How does an antibody grip a surface where greasy side chains, charges and backbone groups lie side by side? Hydrophobic patches need covering, yet any polar group buried along the way needs a partner. That is the problem posed by our target, an OB-fold domain-containing protein from Terriglobia.

Here is the target: MSDRPPLTAGTIYTETVVHSPPEPLVKEAPYQIAIVELDSGSRVTGRIEGDRVSIGDRVSFSGFRNEVPFFRKSS

And here is the starting antibody Fv: VH: EVQLVESGAEVKKPGSSVKVSCKASGGTLIGYAITWVRQAPGQGLEWVGGFIHLIGTANYAQKFQGRVTITADESTSTAYMELTSLTSEDTAVYYCARDRPLVLHALAPWGQGTLVTVSS VL: DIQLTQSPSSLSASVGDRVTITCQASQDIRKYLNWYQQKPGKAPNLLIYDASKLHTGVPSRFRGSGSGTDFTFTISSLQPEDIATYYCQQAHDLPLTFGQGTRLEIK

This is the structural model for those sequences.
Amino acid sequence: MSDRPPLTAGTIYTETVVHSPPEPLVKEAPYQIAIVELDSGSRVTGRIEGDRVSIGDRVSFSGFRNEVPFFRKSS
Amino acid sequence: EVQLVESGAEVKKPGSSVKVSCKASGGTLIGYAITWVRQAPGQGLEWVGGFIHLIGTANYAQKFQGRVTITADESTSTAYMELTSLTSEDTAVYYCARDRPLVLHALAPWGQGTLVTVSS
Amino acid sequence: DIQLTQSPSSLSASVGDRVTITCQASQDIRKYLNWYQQKPGKAPNLLIYDASKLHTGVPSRFRGSGSGTDFTFTISSLQPEDIATYYCQQAHDLPLTFGQGTRLEIK
Repeated sequence: MSDRPPLTAGTIYTETVVHSPPEPLVKEAPYQIAIVELDSGSRVTGRIEGDRVSIGDRVSFSGFRNEVPFFRKSS
Repeated sequence: EVQLVESGAEVKKPGSSVKVSCKASGGTLIGYAITWVRQAPGQGLEWVGGFIHLIGTANYAQKFQGRVTITADESTSTAYMELTSLTSEDTAVYYCARDRPLVLHALAPWGQGTLVTVSS
Repeated sequence: DIQLTQSPSSLSASVGDRVTITCQASQDIRKYLNWYQQKPGKAPNLLIYDASKLHTGVPSRFRGSGSGTDFTFTISSLQPEDIATYYCQQAHDLPLTFGQGTRLEIK
């Protein structure tokens, strides 16, 4: 419990486009991942869906898919 | 609960190579969340290299660039660290640890460690 | 690379004492500092992450605080099983780096 921060909203800390993914994700590449600094202060690595993001952009958590957290750019 | 089990101790000659395995029980993409830390006898902890979650290539500490290769086999949930051109200064316990996907760069759990002894 | 300096390098304390260990980073790492306990012959165990958050299952006598460059680890009431070497580790940038360790003994 204490090791799983609330996944709500955050700010893009770093981001990159993955062309050489882990094998199970090969057919999904390329995709954007980011280190998201959550408003709670913890950092999570997750996938970006929808519009591409840049460092400093606001994002919201949009769900887990196969235990991977996904985030989307906030309006 | 994730558990990490490493391969057995190794005795190696200078100039040779060693490949240590780290098998995970549980977790998704766990082999691509493994990092490696070593500890020479009586010394502190030193990061060797590891994966960043969701990226299929590893990062290495500069002192190991060119001598270390870290790989994963997701079908067996196993990560590997291979270190080449061994010298006596490479004698250490080599730990694998999970770099946690929901708390970046917090390392838990750890494997039991693999002693690699490099001697003539 | 970010260097971490722990103080003291070793200490002895009595059961029940309050123990304090510090870790100083060579640059601002915000709150991205973790603490580990390593008992002799064993792998390190995560105690505290993100400066002050207690890892699941860790007793509440362990606490961490700080941000920026100055961090503190405290055991509020030392127990016999707390004999170990304690390491700080920065999680801000690669390469991950560790402090030199603090060896804790019971008087």

Numbering runs sequentially along each chain, with no antibody scheme. Antibody residues carry a VH or VL label, and unlabelled ones belong to the target. Every structure is computed, and the effect of each change is deduced from a prediction of the interface, with nothing measured.

At the outset, the VH loops lie against the target's P22, P24 and L25 and its strand residues I33, V44, F64 and V68. VL meets a more polar stretch from E37 to R43, and both chains touch D3 near the N-terminus. Each trial alters the parent sequence, meaning the best design so far.

We begin with VH T28R and VL D50Y. The threonine hydrogen bonds to E67 and rests against it, while the aspartate hydrogen bonds to S42. The variant is far less likely to bind, by the model, and gets no reliable placement. Both small polar residues become bulky, so crowding is plausible, but we cannot say where.

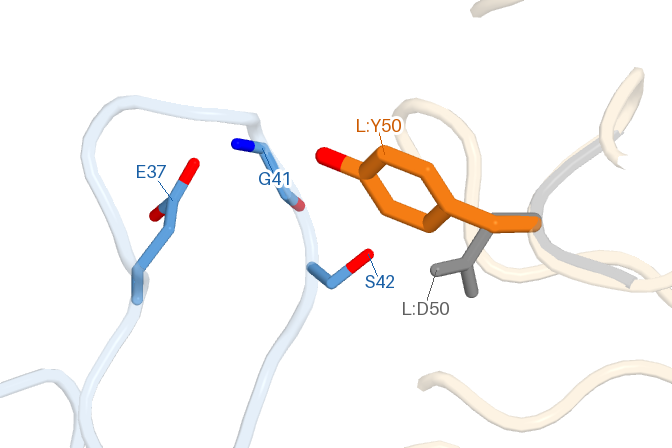
VL D50Y, overlaid on the parent's pose near E37, G41 and S42, with the old side chain gray, the new one orange and target residues blue. Here and below, any dashes link polar atoms that lie close in one sampled model; the text counts only contacts that most of the models share.

Trial 2 combines VH T28N/L54H/L102M with VL Y49R. VH T28 touches E67, and VL Y49 touches D3. VH L54 lies against I33, G46 and V68, its backbone bonded to Y31, while VH L102 nestles among R4, V44, F64 and P69. This design underperforms badly in silico, without a dependable pose. A polar histidine may suit its greasy surroundings poorly, though any of the substitutions could be responsible.

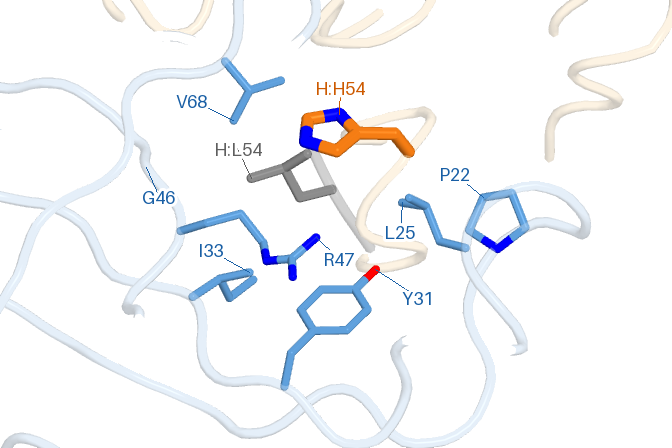
VH L54H beside the target's Y31, I33, G46 and V68.

Next come VH L54D/L102F and VL R30K/H55N. Besides those same leucines, this replaces the VL R30 salt bridge to E37 and the VL H55 hydrogen bond to D3. We expect a much weaker binder, and the model cannot settle on a complex. Burying an aspartate is costly, and phenylalanine may fit badly in leucine's space, but these are only candidates.

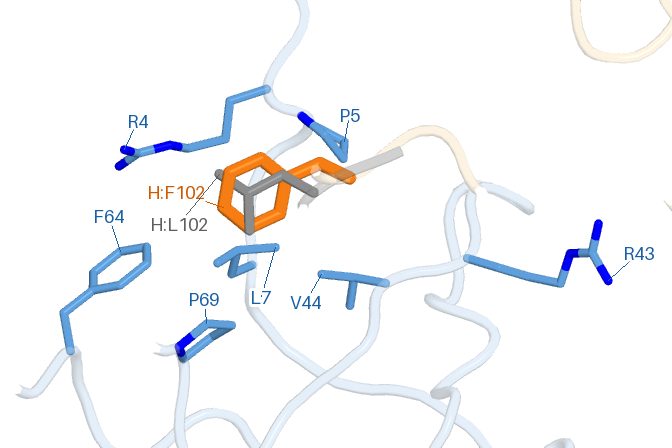
VH L102F among the target's R4, V44, F64 and P69.

Trial 4 stays in the third heavy-chain loop, CDR-H3, with VH P101N/L102S. The proline only grazes V44 and T45, next to the well-packed leucine. Binding is predicted to be far weaker. The asparagine hydrogen bonds to T45, but the serine reaches only P5, and VL Y49 and VL T56 let go of D3. New polar bonds apparently cannot repay the lost hydrophobic packing.

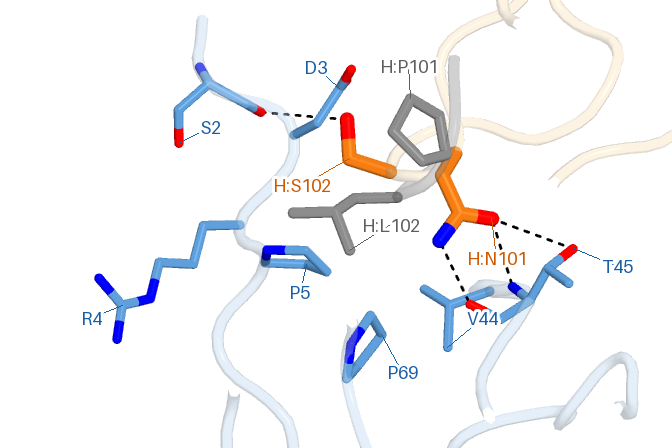
VH P101N/L102S near the target's P5, V44, T45 and P69.

Now take VH I52D/P101L/L102G/A106P, changing the same pair plus two residues with no steady target contact. The design underperforms in silico. Its pose shifts: VH L101 makes a backbone-to-backbone hydrogen bond with T45, the glycine scarcely meets the target, and the other two newcomers remain out of contact. VH L54 also loses its bond to Y31. Stripping the side chain from VH 102 is a likely cost.

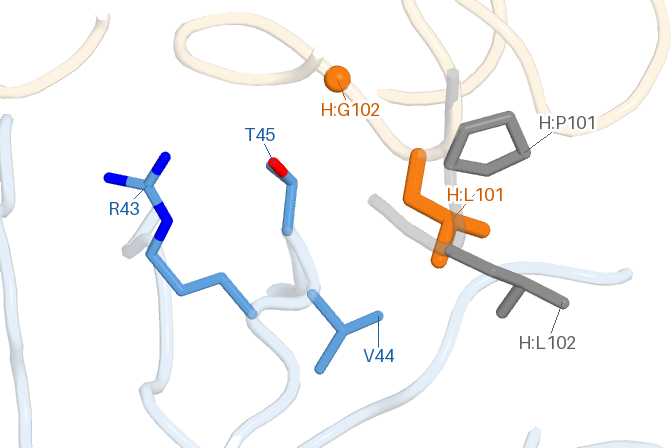
VH P101L/L102G near R43, V44 and T45, with the old binder overlaid on the new pose.

Trial 6 brings VH R100L and VL K31T/H55R/H92I. VH R100 forms a salt bridge with D3, which VL H55 also holds. VL K31 leans on G41, and VL H92 brushes Y13 and R43. By the model, binding becomes much less likely, and no trustworthy pose emerges. Disturbing two partners of D3 together might explain it, though there are no contacts to check.

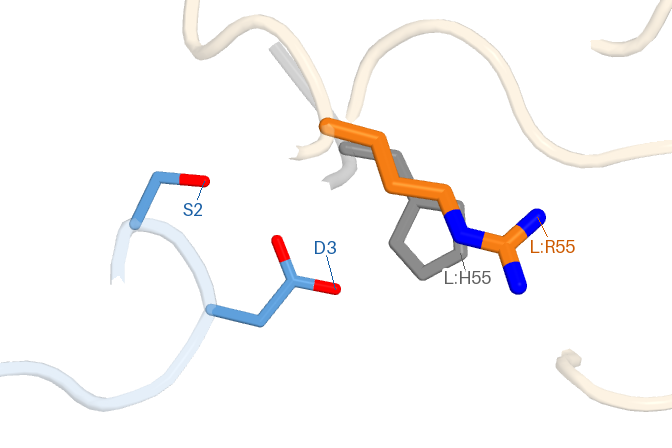
VL H55R, overlaid on the parent's pose beside S2 and D3.

Trial 7 pairs VH P101L with VL Y32W. The proline, remember, hardly engages V44 and T45; the tyrosine lies on R43 and hydrogen bonds to the G41 backbone. This variant is predicted to bind more tightly, and both substitutions enter the parent sequence.

VH L101 bonds backbone to backbone with T45 and packs against T45, V68 and P69. Proline has no amide hydrogen to donate, so replacing it plausibly frees the backbone while adding hydrophobic cover. Unlike in trial 5, VH L102 is still there. The tryptophan stays on R43 without the G41 bond, and VH L104 loses its backbone bond to R43. The credit cannot be divided between the substitutions.

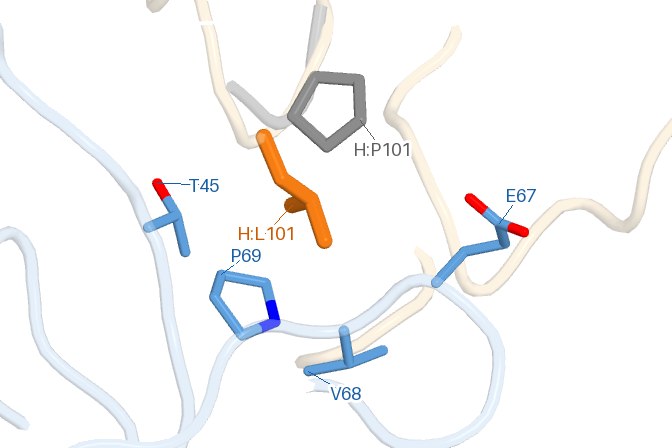
VH P101L against the target's T45, V68 and P69.

From this parent we try VH I30R and VL W32Y. The isoleucine covers P24 and L25, and the tryptophan covers R43. The result is expected to be a far weaker binder. The restored tyrosine hydrogen bonds to E37 and the G41 backbone, but the arginine touches only L25, and VH L101 slips off V68. I suspect the charge on a hydrophobic patch, although the reversion may contribute.

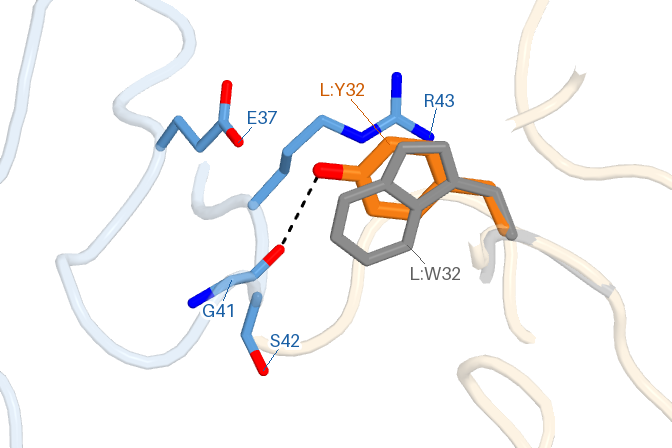
VL W32Y beside the target's E37, G41, S42 and R43.

In trial 9, VH R100G and VL W32T replace the arginine paired with D3 and the ring lying on R43. Predicted binding weakens. The glycine has no lasting contact and the threonine hardly reaches R43, despite new hydrogen bonds nearby. A broad aromatic face may suit that arginine better, or glycine may loosen CDR-H3.

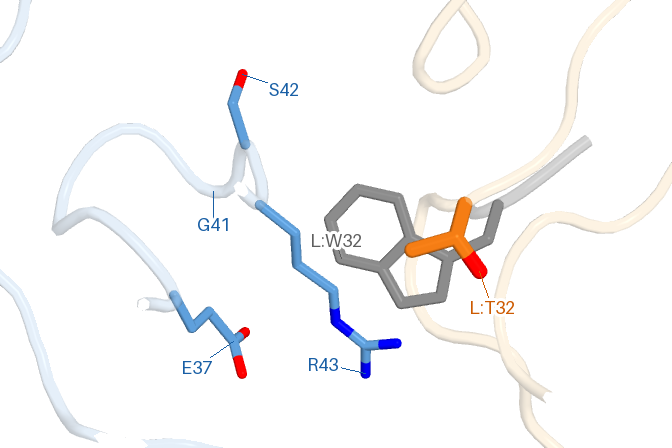
VL W32T with the target's E37, G41, S42 and R43.

Then we have VH G31A/H53Y/R100S with VL Y49L. VH G31 has no steady contact, VH H53 rests on P22, and VH R100 and VL Y49 both engage D3. This combination outperforms the parent in silico, and all four are carried forward.

The alanine meets E67. The tyrosine spreads over P22, E23 and L25 and hydrogen bonds to the E23 backbone, a natural job for a ring with a hydroxyl. VL L49 still touches D3, and VH L104 regains its backbone bond to R43. The serine makes no steady contact, so the salt bridge is dispensable here. Broader coverage of the P22 loop probably helps, though no substitution is isolated.

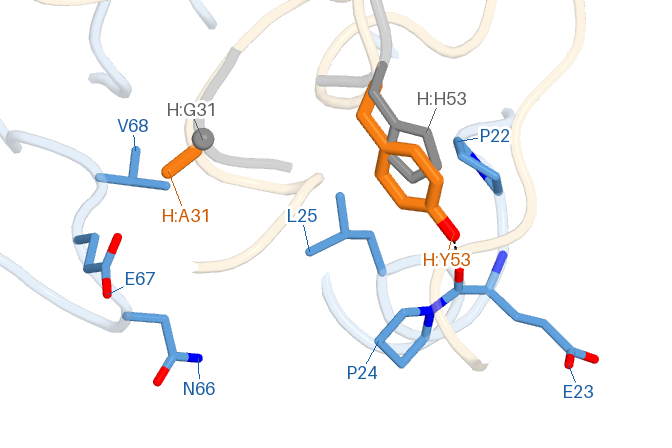
VH G31A/H53Y near the target's P22, E23, L25 and E67.

Trial 11 is VH I30V/L54Y. The isoleucine sits on P24 and L25; the leucine touches V68 and bonds through its backbone to Y31. The model makes this variant far less likely to bind. The new tyrosine gains L25, Y31, I33 and R47 as packing partners, but the valine falls out of contact and VH Y53 loses E23. Perhaps the larger ring displaces its neighbours while valine falls short.

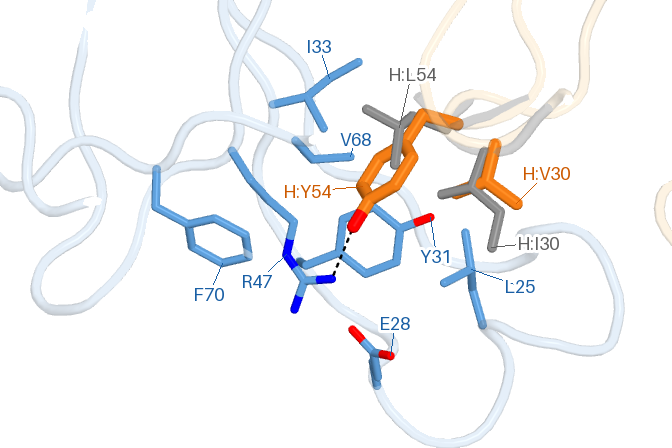
VH I30V/L54Y by the target's L25, Y31, I33, R47 and V68.

Consider now VH L101S and VL T56N. The leucine packs on and bonds to T45, and the threonine touches M1 and hydrogen bonds to D3. A much weaker binder is expected. Yet the serine keeps both kinds of contact with T45, and the asparagine bonds to S2 and D3. VH I30 loses L25, but the contacts do not explain so large a drop; reduced hydrophobic bulk is one guess.

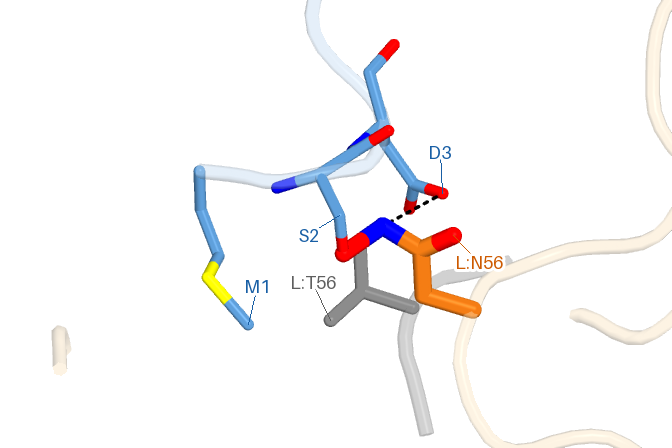
VL T56N beside the target's M1, S2 and D3.

Trial 13 makes two conservative substitutions, VH I52L and VL D93E, where neither residue steadily touches the target. The prediction is tighter binding, and both join the parent sequence. The leucine just brushes I33 and the glutamate stays clear, while VH L101 recovers V68 and P69. The benefit may be indirect, through how the loops settle.

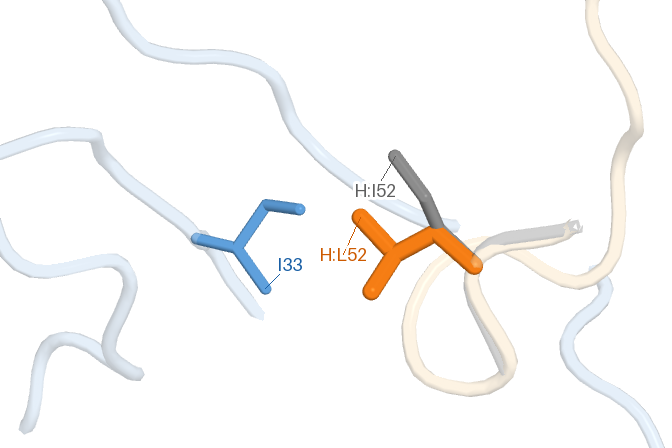
VH I52L next to the target's I33.

We move to VH I30T/L54E/L102K and VL R30W. The VH residues cover P24 and L25, V68, and the R4, F64 and P69 cluster respectively, while the arginine pairs with E37. In silico, the variant underperforms by a wide margin and has no credible pose. Putting polar or charged groups on three hydrophobic contacts, while deleting a salt bridge, offers several likely causes.

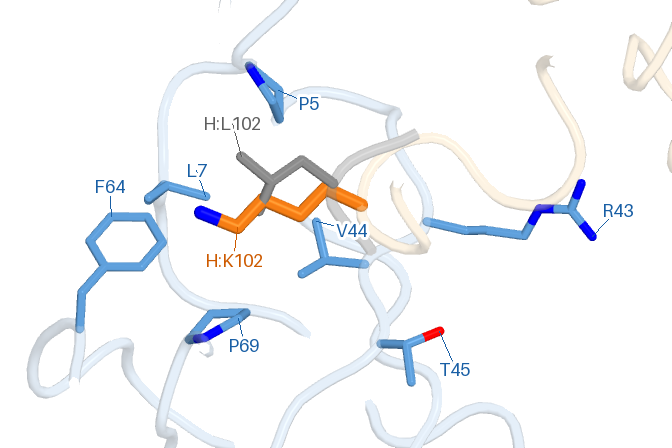
VH L102K, overlaid on the parent's pose near V44, F64 and P69.

Trial 15 joins VH G56I to VL R30Y. The glycine skims P22, and the arginine again holds E37. This design is predicted to bind much more weakly. The isoleucine packs against P21 and P22, but the tyrosine finds no steady partner, VH Y53 loses E23, and VH T28 loses E67. Both the missing salt bridge and a nudged heavy-chain loop could matter.

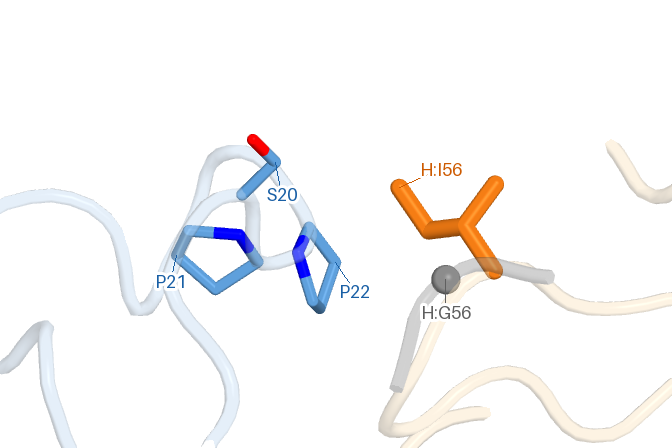
VH G56I against the target's S20, P21 and P22.

With VL H55D/T56H, we change two residues that hydrogen bond to D3, the threonine also holding S2. The model rates binding as less likely. The aspartate makes no steady contact, the histidine merely rests on D3, and VH V103 and VL L49 lose D3 too. Lost hydrogen bonds and repulsion between carboxylates are reasonable explanations.

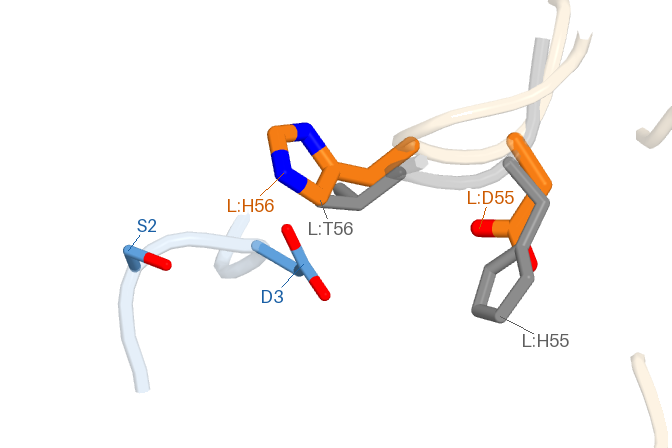
VL H55D/T56H beside the target's S2 and D3.

The best design overall is therefore the one from trial 13, carrying VH G31A/I52L/H53Y/R100S/P101L and VL Y32W/Y49L/D93E. It has a confidently predicted interface and is expected to be a far stronger binder than the start.

Its sequence is: VH: EVQLVESGAEVKKPGSSVKVSCKASGGTLIAYAITWVRQAPGQGLEWVGGFLYLIGTANYAQKFQGRVTITADESTSTAYMELTSLTSEDTAVYYCARDSLLVLHALAPWGQGTLVTVSS VL: DIQLTQSPSSLSASVGDRVTITCQASQDIRKWLNWYQQKPGKAPNLLILDASKLHTGVPSRFRGSGSGTDFTFTISSLQPEDIATYYCQQAHELPLTFGQGTRLEIK

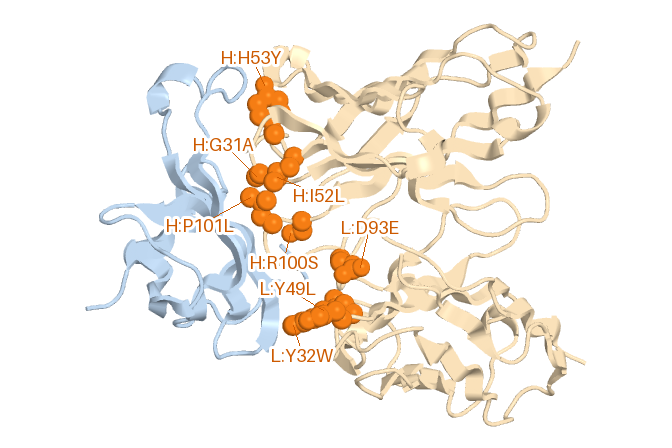
The whole final complex, with the target pale blue, the binder pale orange and side chains that differ from the start as orange spheres.

So what does this target want? Since substitutions always came in groups, these are patterns. The predictions favor a hydrophobic CDR-H3: leucine at VH 101 over V68 and P69, leucine at VH 102 against F64 and P69, and backbone bonds from VH L101 to T45 and VH L104 to R43. Alongside, they favor VH I30 on P24 and L25, VH Y53 across the P22 loop, and VH L54 on V68.

On the polar side, they favor VL R30 opposite E37, an aromatic VL 32 over R43, and hydrogen-bonding VL H55 and VL T56 at D3, where a salt bridge from VH 100 is optional. They argue against charges on the hydrophobic patches, shrinking VH 102, placing an acid beside D3, and adding bulk that gains contacts locally while neighbouring residues lose theirs.